# Side-chain replacements in a nanobody modelled against ribosomal protein bL25

The target was bL25, a protein of the large ribosomal subunit, from Actinomycetes, and the binder was a 112-residue nanobody. All structures and outcomes described here were computed, so each verdict expresses the predicted quality of an interface, untested by experiment.

Target sequence: MSDENRLVAAVRTEFGKGAARRARRDGQVPAVLYGHGEDPRHLNVPSREFAAILRAHGTNAVLTLDIDGKEQVALTKSVVVHPIRNYIEHADLLVIKKGEKVTVDVPVVVTGEAASGTLVAQDAATVSLEADALHIPEQIEVSVEGLEVGTQILANQLELPKGATLQADEELLIVNVVAAPTAADLEEETGEAEGETAAAPAEEGAES

Starting nanobody: EVQLVESGGGLVQAGGSLRLSCVASGITIRDRVLAWYRQPPGNERDWVATIFDDHTGYADSVKGRFTVSRDNAKNTLYLQMNSLEPEDTATYYCWDYRSEIWGQGTLVTVSS

Predicted structure:
Amino acid sequence: MSDENRLVAAVRTEFGKGAARRARRDGQVPAVLYGHGEDPRHLNVPSREFAAILRAHGTNAVLTLDIDGKEQVALTKSVVVHPIRNYIEHADLLVIKKGEKVTVDVPVVVTGEAASGTLVAQDAATVSLEADALHIPEQIEVSVEGLEVGTQILANQLELPKGATLQADEELLIVNVVAAPTAADLEEETGEAEGETAAAPAEEGAES
Amino acid sequence: EVQLVESGGGLVQAGGSLRLSCVASGITIRDRVLAWYRQPPGNERDWVATIFDDHTGYADSVKGRFTVSRDNAKNTLYLQMNSLEPEDTATYYCWDYRSEIWGQGTLVTVSS
């Protein structure tokens, strides 16, 4: 077994908002481990190590949990991060088994440079795929190299890794290559917006 | 504030059916891992069923008899209980794994 993505997890004995807040102060993340008809388990996982795994492997990371000396492989299904304090509030962990297929949202990353005078608009940041739980792609790359204005890339046009199948609407718009704003377009927007945003007293007066 | 309110409990004869409801406020149930637990008289709370997205899980003792579901428009979690047995007698609670909030519970009594 690879030692990558290993976390020591503790079964929680106290629950509720107060217990969860105390766990977070102690550098732990409350998590639920569920799936496959097994009793869901309330766990604490170490925040620093978990965050490091997520930074390295994305929010669909597969974990090897050490729970009281026993290993359990789990997929990270959801991670809640406090928007202001920037700590992980909670994680939903799905029990996975060898050979199991799961549906996950996989990030879409645009690569390459479109033709001169274009703007690449990415309409979908993720795509829903069915893949082997142990071989989930960390991202799907979409090349826009040389694409001209008016080109659209739909979900059914994505190049998926072996064993992955699309679970999103086949016609879901992923990327739209549009004309870059011209000087005339910018003068139009700037003129209208400049009149409204150049009033510094109005910005201060908008405070209650 | 997250609140969960269970209802639909009552007295039912063995072999009968009952549907429990859990109305949520302060959360959107569509994107939550939610569960039903039950506490038989004098015992600890036992897991019954869990729902997340289109996935469900059931305790062995209720498989094939109970169905967990949700109505996202009403922000309500349901537990359809069929072929009830006296051993199903308990106070039933809904649970949100993220906020760690219980409802107040609804009592189900199954007479033989």

Residues are numbered sequentially along each chain, without an antibody numbering scheme.

The starting design lay across several strands and loops of the target. Binder Val33 in CDR1 and Phe52 in CDR2 rested against target Tyr34, with Phe52 also reaching Lys77, while framework Trp47 covered the target loop from Glu38 to Pro40. In the binder's CDR3, Trp95 and Tyr97 gathered around target His42, Arg98 lay along target Val80 and His90, and Glu100 formed a salt bridge with target Arg12. Each variant was built from and compared with the best design so far, called the parent sequence.

1. The variant p.Ser99Asp + p.Glu100Leu was predicted to be severely damaging. In the parent's CDR3, Ser99 only grazed target Lys17, but Glu100 paired with target Arg12 and hydrogen-bonded to the backbone of Gly16. The variant could not be placed reliably on the target. A leucine side chain can make neither polar interaction, a plausible cause, although Asp99 may have contributed.

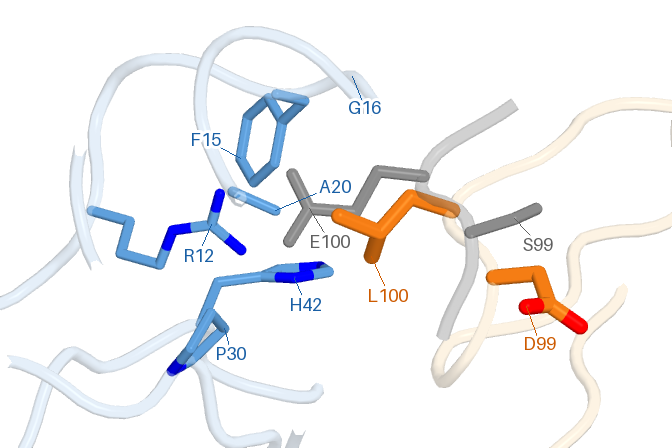
Binder replacements p.Ser99Asp + p.Glu100Leu near target Arg12, Phe15 and Gly16, with old side chains gray, new ones orange and target residues blue. These views use one predicted model apiece and draw its polar contacts as dashes; the text follows the consensus of the predictions, so the two can differ.

2. With p.Phe52Leu + p.Arg98Leu + p.Glu100Thr, the design scored far below the parent sequence, and no dependable binding geometry emerged. The replacements removed the ring lying against target Tyr34 and Lys77, shortened the side chain spanning target Val80 and His90, and took away the charge facing target Arg12. Any of these losses could have mattered.

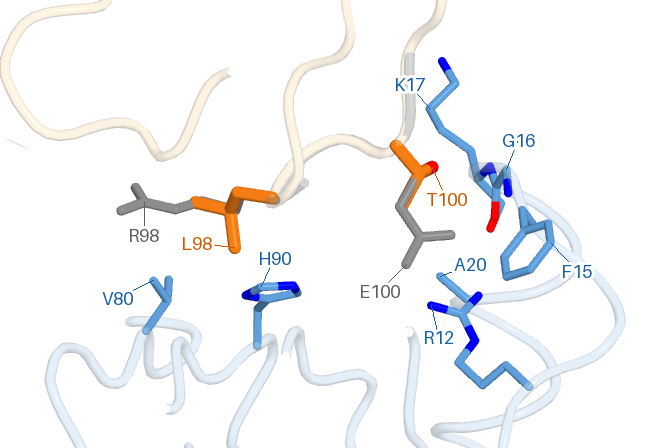
Binder replacements p.Arg98Leu + p.Glu100Thr, laid onto the parent's pose, near target Arg12, Gly16, Val80 and His90.

3. The combination p.Phe52His + p.Ile101Leu outperformed the parent sequence in silico. Binder His52 kept the phenylalanine's contacts with target Tyr34 and Lys77 and added a hydrogen bond to Tyr34. In CDR3, Leu101 gave up the isoleucine's contact with target Lys17. Elsewhere, binder Val33 gained contact with target Val32, and binder Tyr97 lost a backbone hydrogen bond to target His90. A ring that both packs and hydrogen-bonds is a likely source of the gain, though it was not isolated. Both replacements were carried forward.

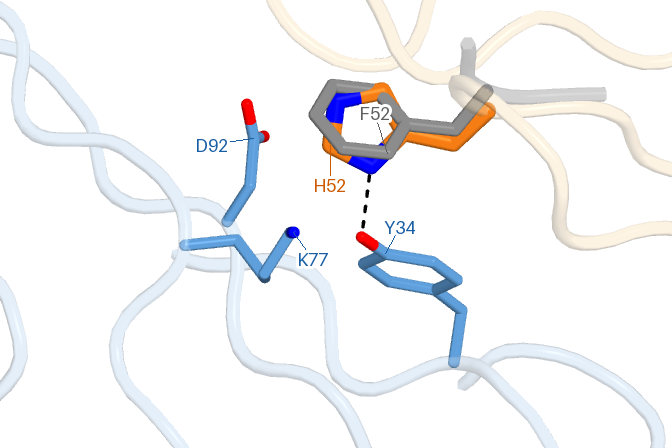
Binder replacement p.Phe52His beside target Tyr34, Lys77 and Asp92.

4. The replacement p.Gly57Leu gave a poorer predicted binder. This CDR2 glycine had only brushed target Gly37, whereas leucine pressed against target Tyr34 and Gly35. The extra contact did not pay, perhaps because a hydrocarbon side chain offers nothing to the polar backbone of this glycine-rich loop.

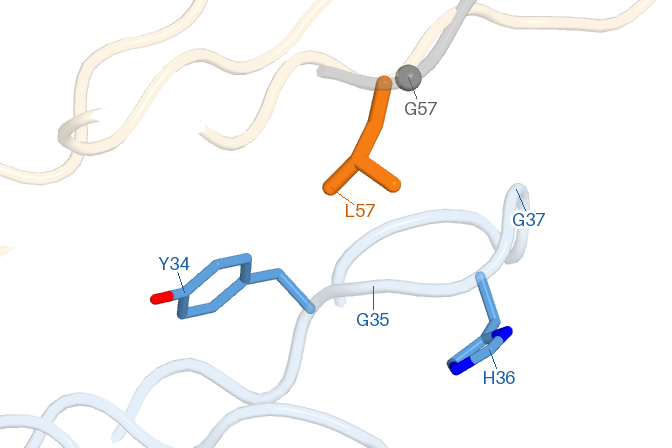
Binder replacement p.Gly57Leu beside target Tyr34, Gly35, His36 and Gly37.

5. The pair p.Asp31Glu + p.Arg98Lys was predicted to be neutral. Binder Lys98 preserved the packing on target Val80 and His90 and added a salt bridge with Glu89. In CDR1, where Asp31 had skimmed target Asp92, the longer Glu31 came close to the like charge of target Asp105. Attraction and repulsion may have cancelled, and the parent sequence was retained.

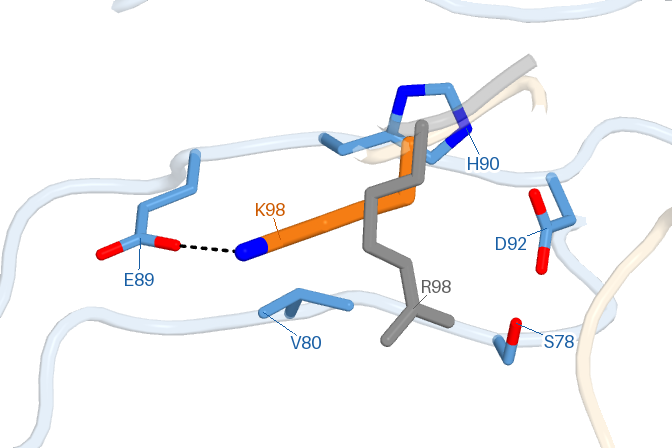
Binder replacement p.Arg98Lys near target Val80, Glu89, His90 and Asp92.

6. The variant p.Val33Pro + p.Gly57Ser + p.Tyr97His was predicted to be advantageous. Binder Ser57 settled against target Gly35 and hydrogen-bonded to the backbone of Gly37. Binder His97 kept the tyrosine's packing on target Val32 and Pro40 but now met His42 through a hydrogen bond. Binder Pro33 touched only target Asp92, giving up Val32 and Tyr34. In CDR2, His52 gained a hydrogen bond to target Ser78 and His55 gained contact with target Tyr34, while Thr50 left target Pro40. The new polar pairings may explain the improvement, but the credit could not be divided. All three replacements entered the parent sequence.

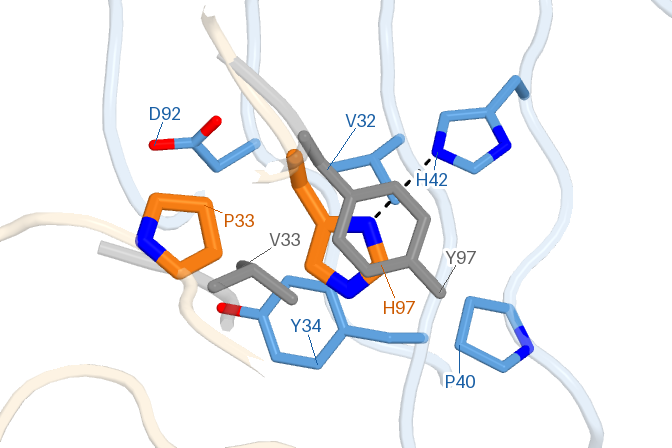
Binder replacements p.Val33Pro + p.Tyr97His near target Val32, Tyr34, Pro40, His42 and Asp92.

7. On its own, p.Asp53Glu was predicted to be tolerated, with no clear gain. Aspartate at this CDR2 position had hardly reached target Lys77, and the longer glutamate hydrogen-bonded to target Ser78. However, binder Ser57 lost its bond to the backbone of target Gly37. The exchange appeared roughly even and was not kept.

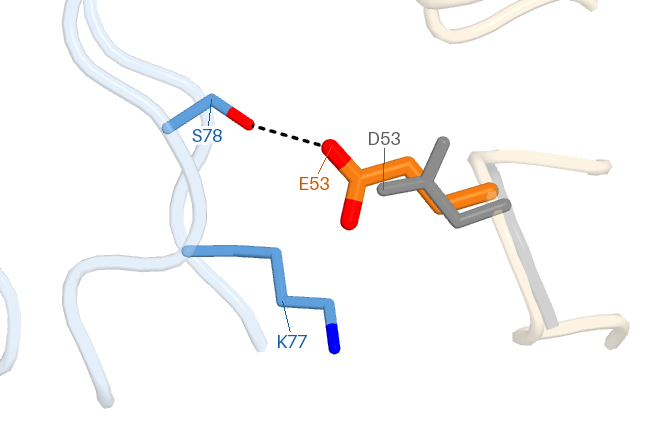
Binder replacement p.Asp53Glu beside target Lys77 and Ser78.

8. The variant p.His97Thr + p.Arg98Tyr underperformed badly in silico, leaving its position on the target uncertain. In the parent, His97 fitted among target Val32, Pro40 and His42, and Arg98 by now formed a salt bridge with target Asp92 as well as packing on Val80 and His90. Threonine has less reach than histidine and tyrosine lacks arginine's charge, so either could have loosened CDR3.

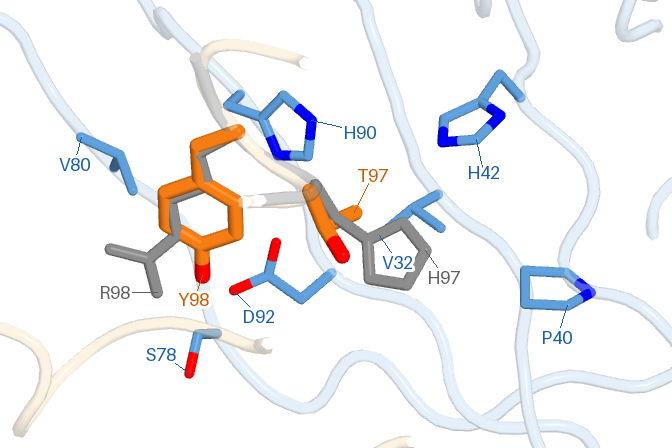
Binder replacements p.His97Thr + p.Arg98Tyr, laid onto the parent's pose, near target Val32, Pro40, His42, His90 and Asp92.

9. The combination p.Ile29Leu + p.Pro33Leu + p.Ser57Asp scored about level with the parent sequence. Binder position 29, in CDR1, had no lasting target contact with either side chain. Binder Leu33 reached target Val32 and Tyr34 in addition to Asp92, and Asp57 hydrogen-bonded to the backbone of both target His36 and Gly37. Binder Tyr37 and His52 gained hydrogen bonds to target Asp39 and Asp92, respectively. Against this, His52 lost its bond to target Tyr34 and its contact with Lys77, and binder Thr50 slipped off Tyr34. Gains and losses seemed to balance, and the parent was unchanged.

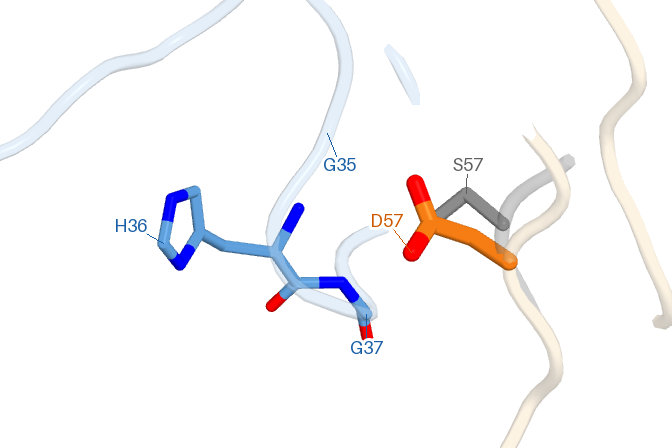
Binder replacement p.Ser57Asp beside target Gly35, His36 and Gly37.

10. Together, p.His52Leu + p.Arg98Lys were predicted to be strongly deleterious, and the model found no convincing placement. Binder His52 had hydrogen-bonded to target Tyr34 and Ser78, which a leucine side chain cannot do. Lys98 had been tolerated in variant 5, which cast suspicion on Leu52. That was an earlier parent, however, and lysine might not have reproduced arginine's pairing with target Asp92.

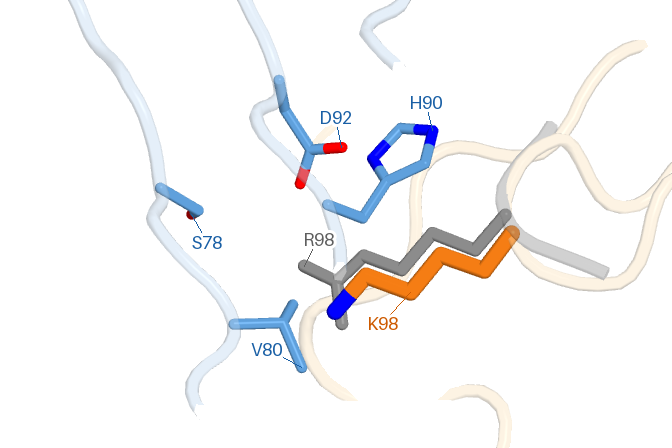
Binder replacement p.Arg98Lys, laid onto the parent's pose, near target Val80, His90 and Asp92.

11. The variant p.Tyr58Leu + p.Glu100Asp was a much poorer predicted binder, with no well-defined pose. In CDR2, Tyr58 had made only glancing contact with target Gly37, whereas binder Glu100 engaged target Arg12, Phe15 and Gly16. Aspartate keeps the charge but is one carbon shorter, so reach may matter here. An effect of Leu58 on the nanobody's own structure could not be excluded.

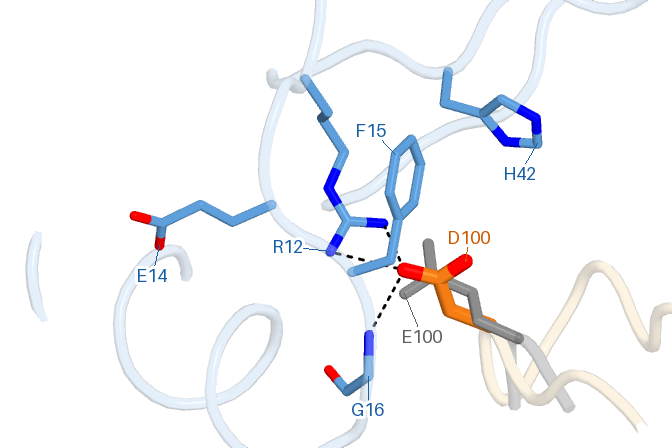
Binder replacement p.Glu100Asp near target Arg12, Phe15 and Gly16.

12. With p.Asp53Pro + p.Asp54Gly, the design scored far below the parent sequence and could not be positioned with certainty. The contacts did not explain this, since binder Asp53 scarcely met target Lys77 and Asp54 had no stable partner. A rigid proline next to a flexible glycine may have reshaped the CDR2 turn.

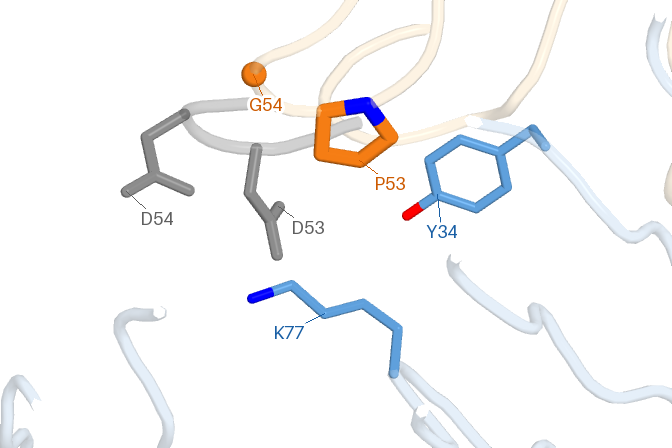
Binder replacements p.Asp53Pro + p.Asp54Gly near target Tyr34 and Lys77.

13. The replacement p.His55Tyr was predicted to be beneficial. Histidine at this CDR2 position had rested on target Tyr34 and Leu94. Tyrosine kept those contacts, extended to Gly35 and hydrogen-bonded to the backbone of His36. A hydrogen bond to target Ser78 passed from binder His52 to Asp31. The gain belonged to this single replacement, probably because the longer, hydroxyl-tipped ring served both a hydrophobic patch and the adjoining loop. It became part of the parent sequence.

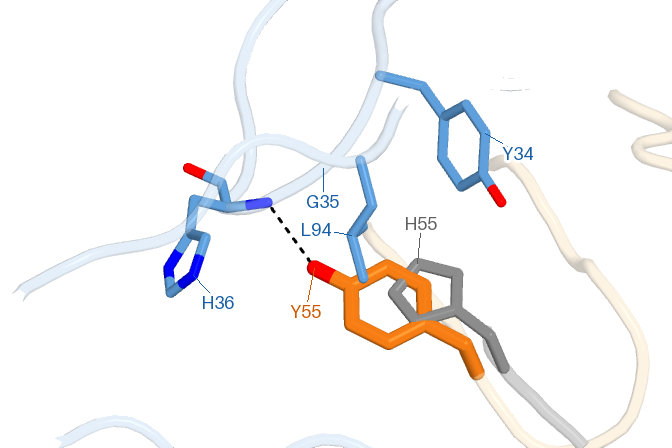
Binder replacement p.His55Tyr beside target Tyr34, Gly35, His36 and Leu94.

14. The variant p.Tyr55His + p.Ser57Asp + p.Arg98Lys was predicted to be highly damaging and yielded no trustworthy arrangement. It altered both binder residues that bonded to the backbone of target His36, along with the partner of target Asp92. Each new residue had been acceptable in an earlier design, suggesting that tolerance depended on the surrounding sequence.

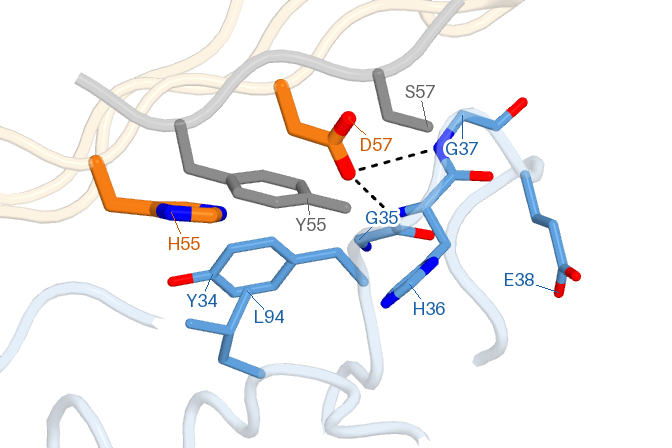
Binder replacements p.Tyr55His + p.Ser57Asp along target Tyr34 to Glu38 and near Leu94.

15. The replacement p.Ser57Ala underperformed the parent sequence by a wide margin in silico. Serine had touched target Gly35 and hydrogen-bonded to the backbone of His36 and Gly37, while alanine merely rested on Gly37. Binder Tyr55 found new bonds to the same loop but left target Leu94, and binder Asp31 and Thr50 lost target Ser78 and Tyr34, respectively. A new salt bridge from binder Asp53 to target Lys77 did not compensate. Only a hydroxyl had been removed, which suggested that it held CDR2 in register.

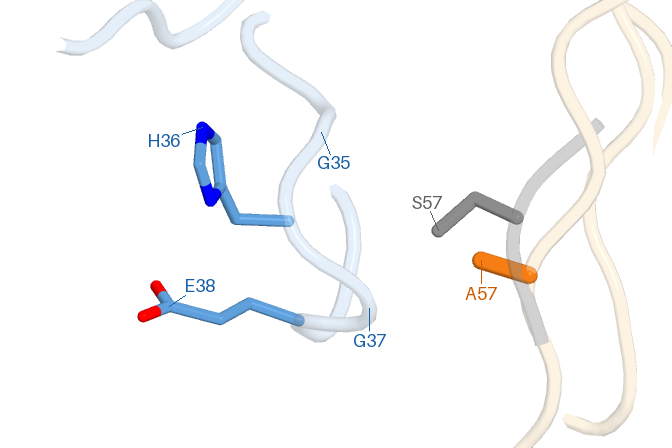
Binder replacement p.Ser57Ala beside target Gly35, His36, Gly37 and Glu38.

16. The pair p.Trp95Val + p.His97Lys gave a far poorer predicted binder. The small Val95 lost the tryptophan's contact with target His42, and Lys97 retained only target Pro40, giving up Val32 and the hydrogen bond to His42. The pose shifted, and binder Glu100 parted from target Arg12 and Gly16. The two rings probably helped to position the rest of CDR3.

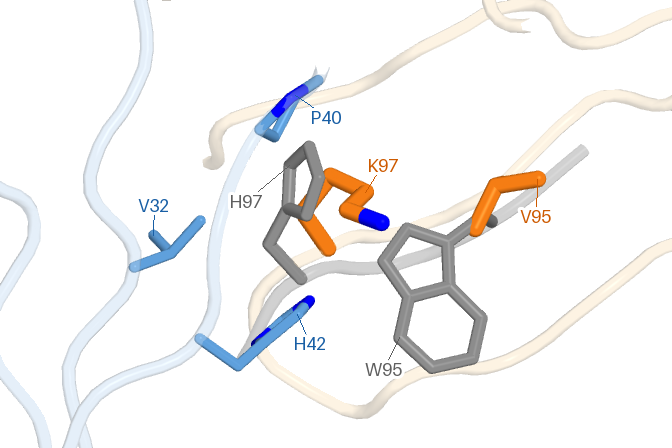
Binder replacements p.Trp95Val + p.His97Lys near target Val32, Pro40 and His42.

The best design overall was variant 13, which differed from the start by p.Val33Pro + p.Phe52His + p.His55Tyr + p.Gly57Ser + p.Tyr97His + p.Ile101Leu. It was a far better predicted binder than the starting design, and its interface was modelled with confidence.

Final nanobody: EVQLVESGGGLVQAGGSLRLSCVASGITIRDRPLAWYRQPPGNERDWVATIHDDYTSYADSVKGRFTVSRDNAKNTLYLQMNSLEPEDTATYYCWDHRSELWGQGTLVTVSS

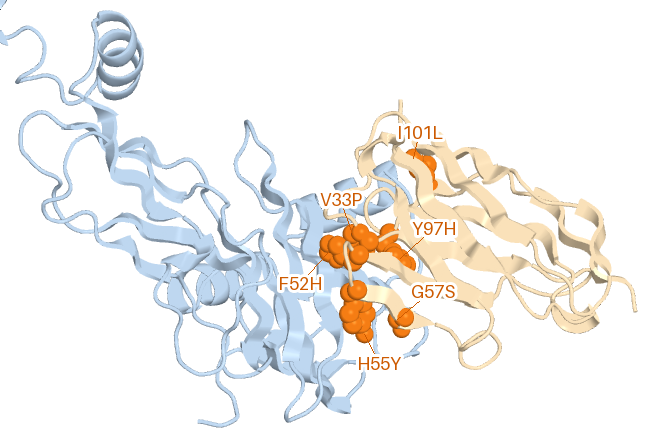
The whole final complex, with the target pale blue, the binder pale orange and side chains that differ from the start shown as orange spheres.

For this target, the predictions favored rings that also hydrogen-bond and polar groups that meet exposed backbone. Around target Tyr34 and the loop from Gly35 to Gly37, that meant binder His52, Tyr55 and a small polar residue at 57, preferably serine. Only positions 55 and 57 were tested singly. Around target Val32, Pro40 and His42, the favored arrangement was binder Trp95 and His97, with the never-varied Trp47 covering the adjacent loop. Long charged side chains completed the interface, with binder Arg98 facing target Asp92 and binder Glu100 facing target Arg12.

The predictions argued against alanine or leucine at binder position 57. Less directly, since the replacements came in groups, they disfavored losing the rings at 52, 95 and 97, removing the charge at 98, shortening or neutralizing Glu100, and putting proline and glycine at 53 and 54. Added contacts did not help when they displaced existing ones.